Engineer: The target is an N-acetyltransferase from Eubacteriales, possibly a single domain of it: MEVKHESDIFYIGKNKEDYQTKVTYTFFRDDVIVIKETRSKKEYRGQGQAKKVLAAVIEWAREKDMKILPECPYASKVMRENDDYTDMIFSDGKNESSE

The starting binder is an antibody Fv, numbered sequentially along each chain: VH: QVQLQQSGAELARPGASVKLSCKATGYTLTYQEMQWVKQRPGQGMEWIGAIHPRYDYTRYTQKFKGKATLTADKSSSTAFMQLRSLASEDSAVYYCARQEITSPDSSRWYWGQGTTLTVSS VL: QAVVTQESALTTSPGETVTLTCRSSTGAVGTGQRVNWVQEKPDHLFTGLIGGKLNRLPGVPARFSGSLIGDKAALTITGAQTEDEAIYFCALFYGDPRVFGGGTKLTVL

The two are predicted to dock like this:
């Protein structure tokens, strides 16, 4: 199934209103997104769709030179347990010195 | 329609502190950064720092660390900047600004009307 | 400590094409840089023109375009109009913080 991207949502399904599985996000800042929610409708759970949609979000973020703050528990778990994704986690929630 | 309404002009003495405000309407304050900029005549614009109220995250240009403190009150949708140990070089117009980001490749800026701070003895 | 440098002033005439530039002290402005261009008109009226990937922002006249020229970011006004007389700031940010240039005063005579 093809993962689609519209506005603030990545999903598998007919459209963003008639989705099977979705991942939603917002911008924390112009180079950091927050993954807010990962959701699969009941009949589509257990099919690996959430992992596939999340992988698309991460690849898009990497392509755009962004990092991810995984507020969603599912996204947090997957990203922390996968060595390929740990570099994408935005880990600094404190003041940053600038030059 | 998005609006950033800043507090009125301030007159202060050297060594004092001042707290400037920026009230956001038309947007929830919690999901994007509020940024602060200083403009002096002939000096261009200087980015002071930003606050993200939801994550209690602040960042500052090195020049302004220790000079400026950014806070926010989510319930009133208001961001604040306190400037301490005021000196004549702090006389400027201070702007709050919010970047609405719809994609990594597209954003829109909303600016407050500015607050003039005059520091004189 | 990054410094962003712009021309201090430029003069053009209605109908002419003018290009303003924006140079970083830290190196060439590359394709991965996020560059913003902002117009200031009298009474501190700020309008965003060019977004982070050199795209024209919604509502901005088509005569404004952002680009990279050599190692600099550029704002080109094709067919300048008298209302384009303003101060133009670039801001460069990649990996934070955002750094503004000193501004270019554009005069349209």
């Amino acid at each position: 199934m093809e993962v689609k991207h519209e506005s603030d949502i990545f999903y598998i399904g007919k459209n963003k209103e008639d989705y099977q599985t979705k991942v939603t996000y917002t911008f924390f800042r112009d180079d950091v997104i927050v993954i807010k929610e990962t959701r699969s409708k009941k009949e589509y759970r257990g099919q690996g769709q959430a992992k596939k949609v999340l992988a698309a979000v991460i690849e898009w973020a990497r392509e755009k030179d962004m990092k991810i703050l995984p507020e969603c528990p599912y996204a947090s778990k997957v990203m922390r347990e996968n060595d390929d994704y740990t570099d994408m986690i935005f880990s600094d929630g404190k003041n940053e010195s600038s030059e | 329609q998005v609006q950033l309404q800043q507090s009125g002009a301030e007159l202060a003495r050297p060594g004092a502190s001042v707290k400037l405000s920026c009230k956001a309407t038309g947007y929830t304050l919690t999901y994007q950064e509020m940024q602060w900029v200083k403009q002096r005549p002939g000096q261009g614009m200087e980015w002071i720092g930003a606050i993200h109220p939801r994550y209690d995250y602040t960042r500052y240009t090195q020049k302004f660390k220790g000079k400026a403190t950014l806070t926010a009150d989510k319930s009133s949708s208001t961001a604040f900047m306190q400037l301490r140990s005021l000196a004549s070089e702090d006389s400027a117009v201070y702007y709050c600004a919010r970047q609405e980001i719809t994609s990594p490749d597209s954003s829109r800026w909303y600016w407050g009307q500015g607050t003039t701070l005059t520091v004189s003895s | 400590q990054a410094v962003v440098t712009q021309e201090s002033a430029l003069t053009t005439s209605p109908g002419e094409t003018v290009t303003l530039t924006c140079r970083s002290s830290t190196g060439a402005v590359g394709t991965g840089q996020r560059v913003n261009w902002v117009q200031e008109k009298p009474d501190h009226l700020f309008t965003g023109l060019i977004g982070g990937k050199l795209n024209r922002l919604p509502g901005v006249p088509a005569r404004f375009s952002g680009s990279l020229i050599g190692d600099k970011a550029a704002l080109t006004i094709t067919g300048a109009q008298t209302e384009d007389e303003a101060i133009y700031f670039c801001a460069l940010f990649y990996g934070d913080p955002r750094v503004f240039g000193g501004g270019t005063k554009l005069t349209v005579l």

How does it sit?

Analyst: It covers the target's strand from Phe27 to Arg29 and the following loop. In heavy-chain CDR-H2, His52, Tyr55 and Tyr57 gather around target Phe28. In CDR-H3, Ile101 lies against target Phe27, Arg29 and Asp30, with Pro104 reaching a neighboring helix. Light-chain Arg98 forms a salt bridge with target Asp30. All structures and binding effects here are computed estimates that only experiments could confirm.

Engineer: The first round pairs heavy-chain Pro104 to Arg with heavy-chain Asp105 to Phe. What happens?

Analyst: It ranks lower than the starting design, which remains the parent. Pro104 nestles among target Phe27, Trp60, Lys64 and Met66, and Asp105 pairs with that lysine's charge. The variant cannot be placed reliably. Arginine probably suits this largely nonpolar patch poorly, but removing the acid could also matter.

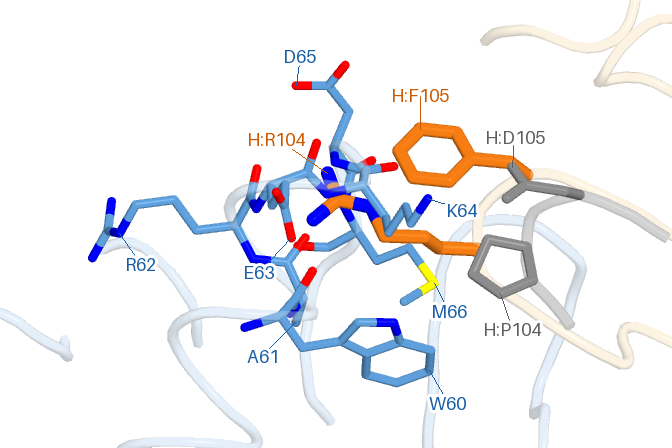
Heavy-chain Pro104 to Arg and Asp105 to Phe, overlaid on the parent's pose near target Trp60, Lys64 and Met66, with old side chains gray, new ones orange and target residues blue. In every panel, a dashed line is a polar contact in that particular model; the description keeps to bonds found in a majority of the models.

Engineer: What about heavy-chain Ile101 to Glu?

Analyst: That ranks lower, with no dependable pose. Isoleucine offers a hydrocarbon surface to target Phe27, Arg29 and Asp30. Glutamate would bring a charge beside the aromatic ring and another acid, plausibly costing more than any attraction to Arg29 repays.

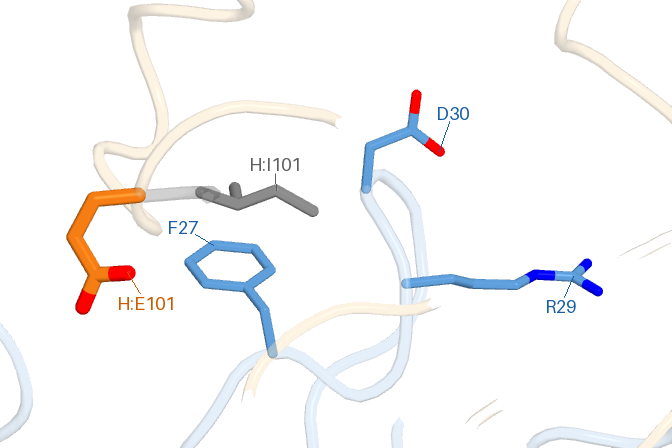
Heavy-chain Ile101 to Glu beside target Phe27, Arg29 and Asp30.

Engineer: And heavy-chain Tyr55 to Arg with heavy-chain Ile101 to His?

Analyst: This pair also ranks lower. In the parent, Tyr55 rests on target Phe28, Val34 and Leu69 and hydrogen-bonds to Glu71. The variant's placement is uncertain. Histidine may be too polar to replace isoleucine, though this round cannot separate the mutations.

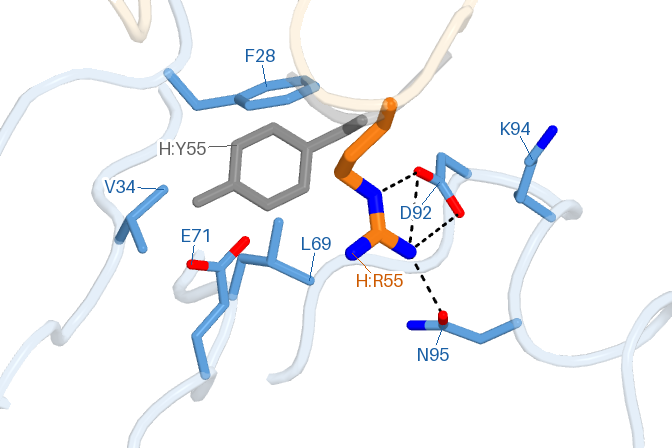
Heavy-chain Tyr55 to Arg near target Phe28, Val34, Leu69 and Glu71.

Engineer: Suppose heavy-chain Tyr55 to Arg comes with light-chain Pro97 to Ala.

Analyst: It ranks about level, so the parent stays. The pose shifts, and Arg55 trades target Phe28 and Val34 for salt bridges to Glu71 and Asp92, keeping Leu69. In CDR-L3, Ala97 loses a faint contact with target Glu99, while light-chain Asp96 gains a bridge to target Arg29. Charge pairing may offset the lost packing, which casts suspicion on the previous round's histidine.

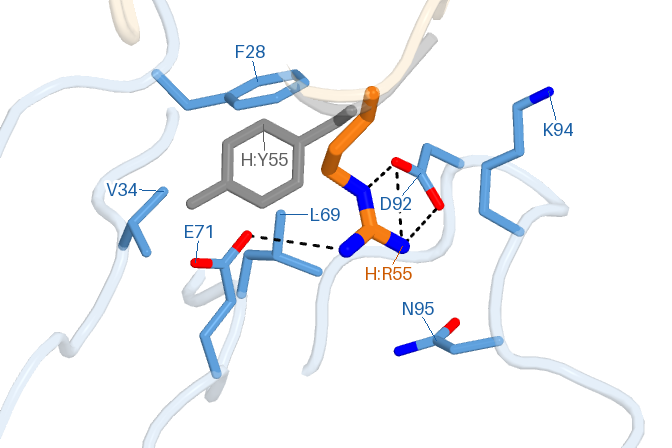
Heavy-chain Tyr55 to Arg with target Leu69, Glu71 and Asp92.

Engineer: How do Thr58 to Ile and Gln99 to Arg fare, both in the heavy chain?

Analyst: The ranking is essentially unchanged, and neither is kept. Ile58 loses threonine's side-chain hydrogen bond to target Asn95, but its backbone bonds to Asn95 and Glu96. Arg99 turns a marginal contact with target Asp30 into a salt bridge. Light-chain Arg34 gains another with target Asp65, while heavy-chain Glu33 leaves target Arg29. Extra salt bridges evidently don't guarantee better predicted binding.

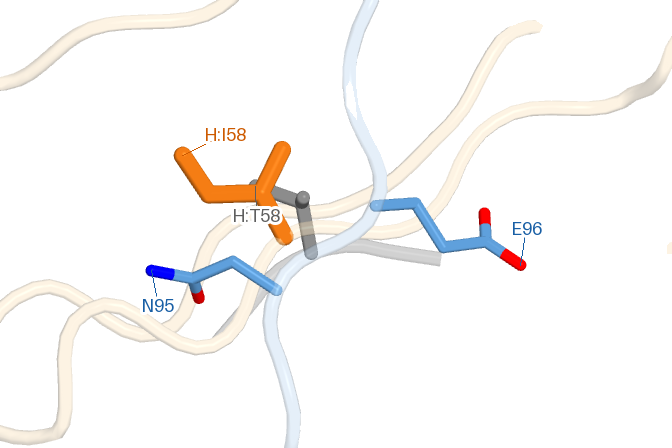
Heavy-chain Thr58 to Ile beside target Asn95 and Glu96.

Engineer: What about heavy-chain Tyr31 to Asp with light-chain Lys53 to Met?

Analyst: This ranks higher and becomes the parent. In CDR-H1, Tyr31 leans on target Lys36, whereas Asp31 touches and hydrogen-bonds to target Thr26. Heavy-chain Arg59 also settles against target Arg29. Light-chain position 53, in CDR-L2, has no lasting contact either way. A short hydrogen-bond acceptor may suit this edge of the site, but either mutation could be responsible.

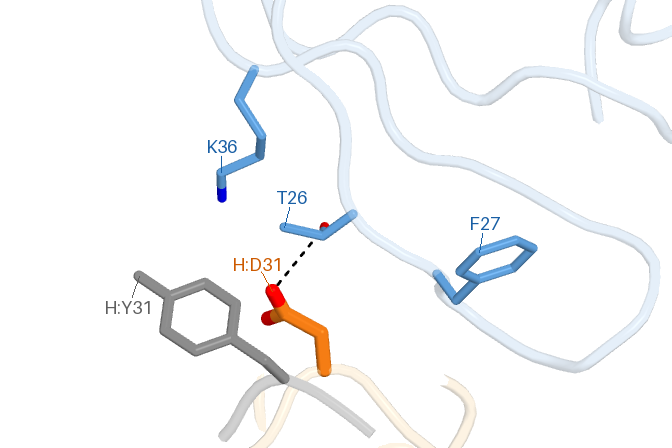
Heavy-chain Tyr31 to Asp near target Thr26, Phe27 and Lys36.

Engineer: And heavy-chain Arg54 to Gly with light-chain Phe93 to Leu?

Analyst: It ranks higher again, and both carry forward. Arg54 pairs with target Glu71 in the starting design, but in the current parent it sits near the positive target Lys36. Glycine makes no stable contact and may relieve that repulsion. Leu93, like the phenylalanine, only grazes target Asp30, and its share of the gain is unknown.

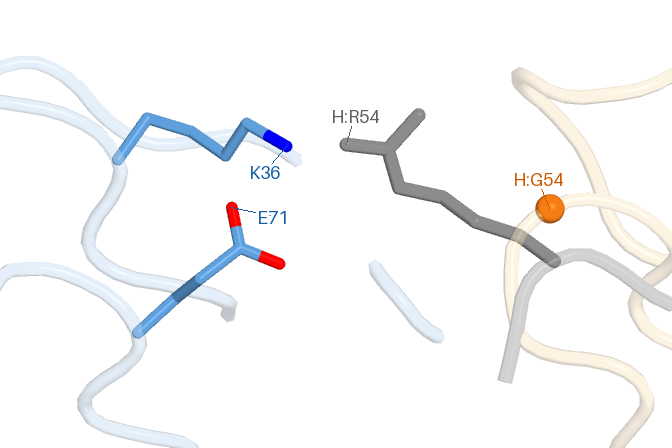
Heavy-chain Arg54 to Gly near target Lys36 and Glu71.

Engineer: What does light-chain Pro97 to Val do?

Analyst: The design ranks higher, making it the new parent. Neither residue holds a target contact. Elsewhere, heavy-chain Ile101 leaves target Asp30, heavy-chain Glu33 comes near that like charge, and heavy-chain Asp105 loses its bridge to target Lys64. These contacts don't explain the gain, though replacing proline might alter the shape of CDR-L3.

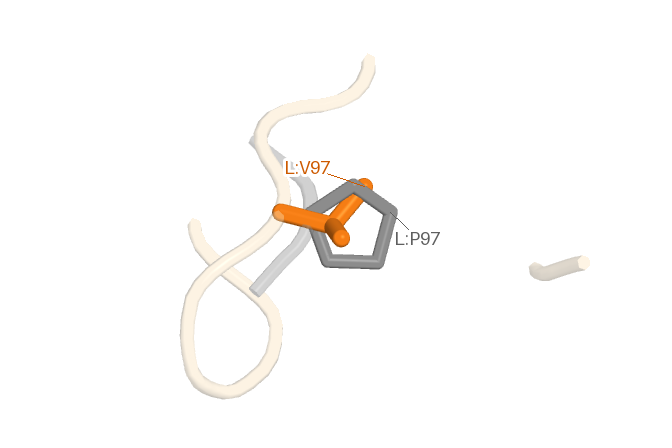
Light-chain Pro97 to Val, with no target residue close enough to draw.

Engineer: How about heavy-chain Ser103 to Val with light-chain Arg34 to Glu?

Analyst: That ranks far lower and has no reliable pose. Ser103 only skims target Phe27, but Arg34, in CDR-L1, lies against target Asp31 and hydrogen-bonds to the backbone of Lys64. Glutamate cannot donate that bond and would face an acidic loop, so it is the likelier cause, though untested alone.

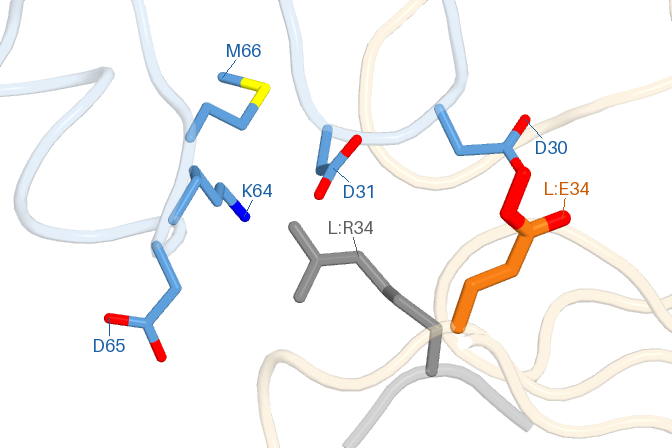
Light-chain Arg34 to Glu near target Asp30, Asp31, Lys64 and Asp65.

Engineer: What happens with heavy-chain Arg59 to Asp?

Analyst: On its own, it ranks far lower. Arg59 rests against target Arg29 despite their shared charge, while aspartate makes no sustained contact. Heavy-chain Tyr57 loses its hydrogen bond to Arg29, and light-chain Leu93 loses the contact it now has with target Asp30. New salt bridges, from heavy-chain Glu33 to target Arg29 and heavy-chain Asp105 to target Lys64, don't compensate. Arginines can stack their flat ends, which may explain why the apparent charge conflict is worth keeping.

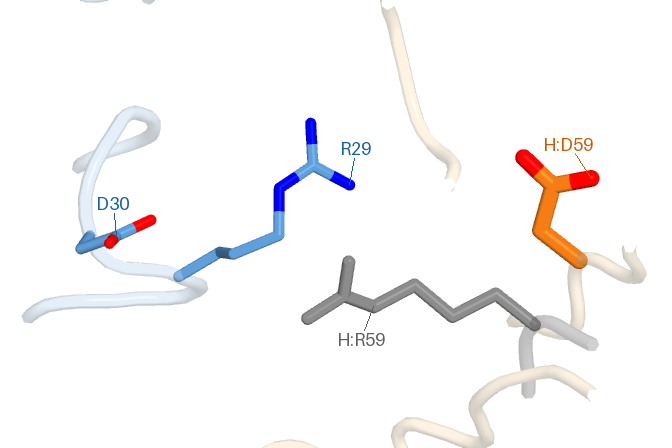
Heavy-chain Arg59 to Asp beside target Arg29 and Asp30.

Engineer: And heavy-chain Pro104 to Trp with light-chain Arg98 to Glu?

Analyst: The pair ranks lower than the parent. Tryptophan keeps target Phe27, Trp60 and Lys64 but misses Met66, so its bulk reaches nothing new. Glu98 gives up the salt bridge to target Asp30, and heavy-chain Gln99 loses its hydrogen bond there. Depriving that acid of its partners probably contributes.

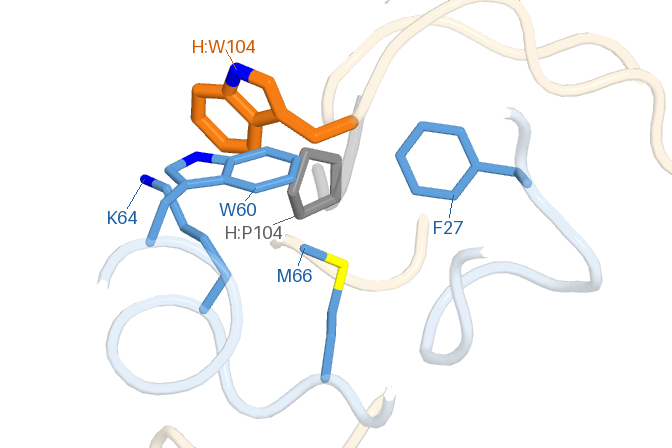
Heavy-chain Pro104 to Trp with target Phe27, Trp60, Lys64 and Met66.

Engineer: What about Asn36 to Gln and Arg98 to Ser, both in the light chain?

Analyst: These rank lower too. Asn36 brushes target Asp30 and Arg98 pairs with it, but neither replacement engages the target. Heavy-chain Gln99 and Ile101 move against Asp30 without supplying a positive charge. Both rounds that remove Arg98 fall behind, suggesting that its bridge matters, although each includes another mutation.

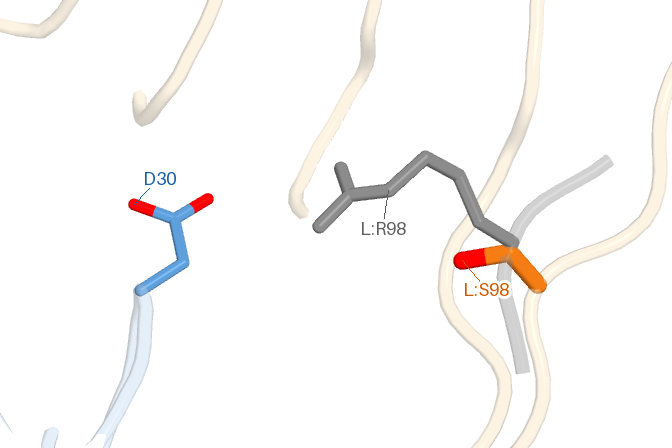
Light-chain Arg98 to Ser near target Asp30.

Engineer: How do heavy-chain Thr58 to Asn and heavy-chain Ile101 to Leu fare?

Analyst: Together they rank lower. Thr58 now rests on target Ser97, while asparagine scarcely reaches Glu96. Leucine keeps target Phe27 and Arg29 and adds Asp30, but heavy-chain Gln99 loses its hydrogen bond to that acid. Isoleucine's branching may matter as well as its nonpolar character, or the cost may lie at position 58.

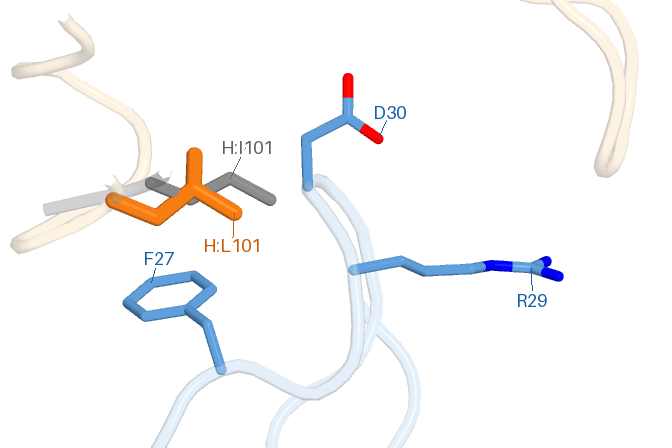
Heavy-chain Ile101 to Leu beside target Phe27, Arg29 and Asp30.

Engineer: Suppose the light chain takes Leu93 to Phe and Asp96 to Ser.

Analyst: The result ranks far lower. The restored phenylalanine touches target Asp30, as leucine does. Ser96 grazes target Arg29, as aspartate does, and also Asp92. The hydrogen bond from heavy-chain Gln99 disappears again. Crowding near Asp30 or losing a negative charge near Arg29 could contribute, but these modest changes don't account for so large a drop.

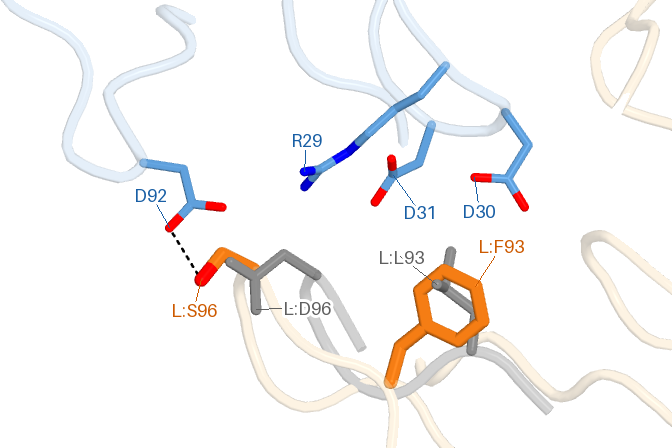
Light-chain Leu93 to Phe and Asp96 to Ser near target Arg29, Asp30, Asp31 and Asp92.

Engineer: What about heavy-chain Tyr57 to Glu with heavy-chain Asp105 to Gln?

Analyst: It ranks lower. Tyr57 lies against target Phe28 and Asn95 and hydrogen-bonds to Arg29. Glutamate retains only Phe28 and approaches the negative target Asp92. Position 105 goes from no regular contact to a light touch on target Lys64. Although the light chain gains hydrogen bonds to target Asp65 and the Asp30 backbone, exchanging the ring for a repelled charge plausibly outweighs them.

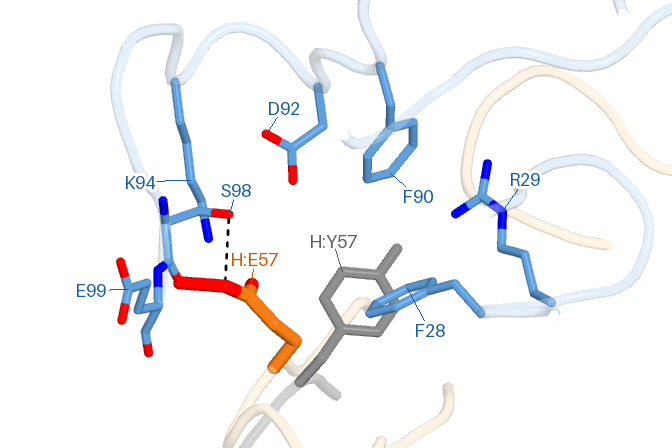
Heavy-chain Tyr57 to Glu near target Phe28, Arg29 and Asp92.

Engineer: And Asp56 to His with Tyr57 to Gly, in the heavy chain?

Analyst: This variant also ranks lower. Asp56 only skirts target Ser97 and Ser98, and histidine makes no lasting contact. Glycine surrenders all of the tyrosine's interactions. Alongside the previous round, that points toward a need for the aromatic side chain, without isolating it.

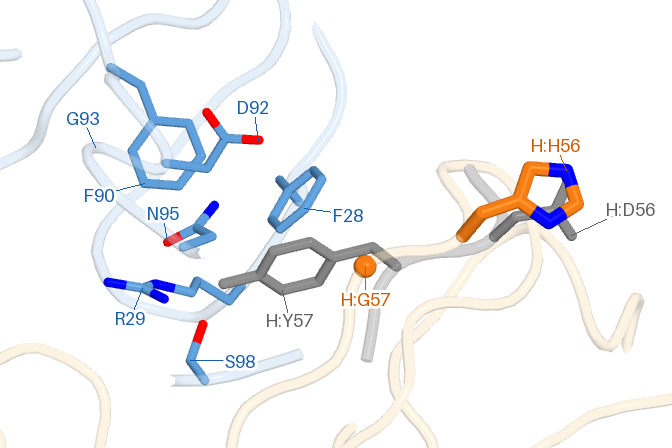
Heavy-chain Asp56 to His and Tyr57 to Gly near target Phe28, Arg29, Asn95 and Ser98.

Engineer: How about heavy-chain Tyr55 to Asp with heavy-chain Pro104 to Arg?

Analyst: It ranks far lower, and its placement is unresolved. The parent's Tyr55 covers target Phe28 and Val34 while hydrogen-bonding to Lys36 and Glu71. Aspartate would lose that reach and bring a like charge toward Glu71. Arginine would again face the nonpolar patch beside target Lys64. Either or both may be costly.

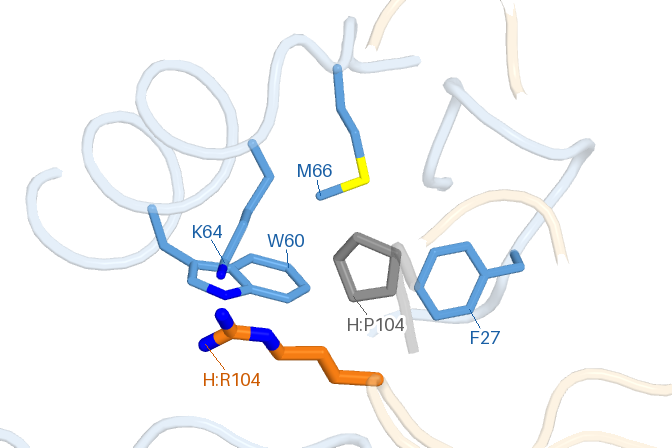
Heavy-chain Pro104 to Arg, overlaid on the parent's pose near target Phe27, Trp60, Lys64 and Met66.

Engineer: Which design is best overall?

Analyst: The parent carrying heavy-chain Tyr31 to Asp and Arg54 to Gly, plus light-chain Lys53 to Met, Phe93 to Leu and Pro97 to Val. It ranks far higher than the start, and its interface is predicted with confidence. Its sequence is: VH: QVQLQQSGAELARPGASVKLSCKATGYTLTDQEMQWVKQRPGQGMEWIGAIHPGYDYTRYTQKFKGKATLTADKSSSTAFMQLRSLASEDSAVYYCARQEITSPDSSRWYWGQGTTLTVSS VL: QAVVTQESALTTSPGETVTLTCRSSTGAVGTGQRVNWVQEKPDHLFTGLIGGMLNRLPGVPARFSGSLIGDKAALTITGAQTEDEAIYFCALLYGDVRVFGGGTKLTVL

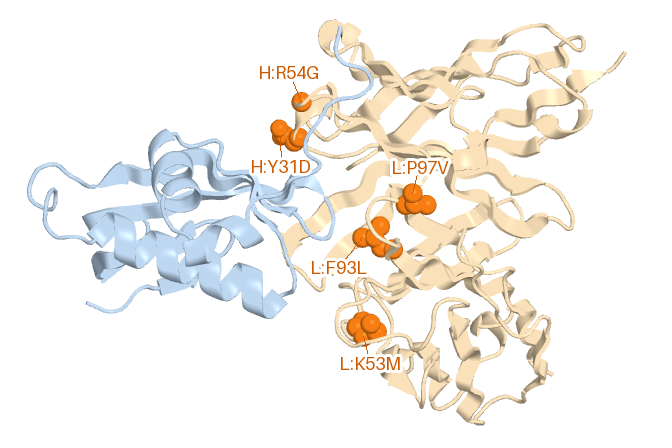
The whole final complex, with the target pale blue, the binder pale orange and side chains that differ from the start as orange spheres.

Engineer: So what does this target want from a binder?

Analyst: The predictions favor aromatic rings around target Phe28, with heavy-chain Tyr55 and Tyr57 adding hydrogen bonds, though arginine at 55 is tolerated in one pairing. Over target Phe27 and the adjoining helix, they favor compact nonpolar residues, namely heavy-chain Ile101 and Pro104. The target's acidic Asp30 and Asp31 appear to suit positive charges and hydrogen-bond donors, supplied by light-chain Arg98 and Arg34 and heavy-chain Gln99.

Single mutations give the clearest support to heavy-chain Arg59 against target Arg29, heavy-chain Ile101, and light-chain Val97, even though that valine makes no steady contact. Paired mutations suggest keeping heavy-chain Asp31 and Gly54 and light-chain Met53, Leu93 and Asp96. For predicted binding, avoid putting charges into the Phe27 patch, pointing acids at the target's acids, or reversing an apparent charge conflict without checking what packing it provides.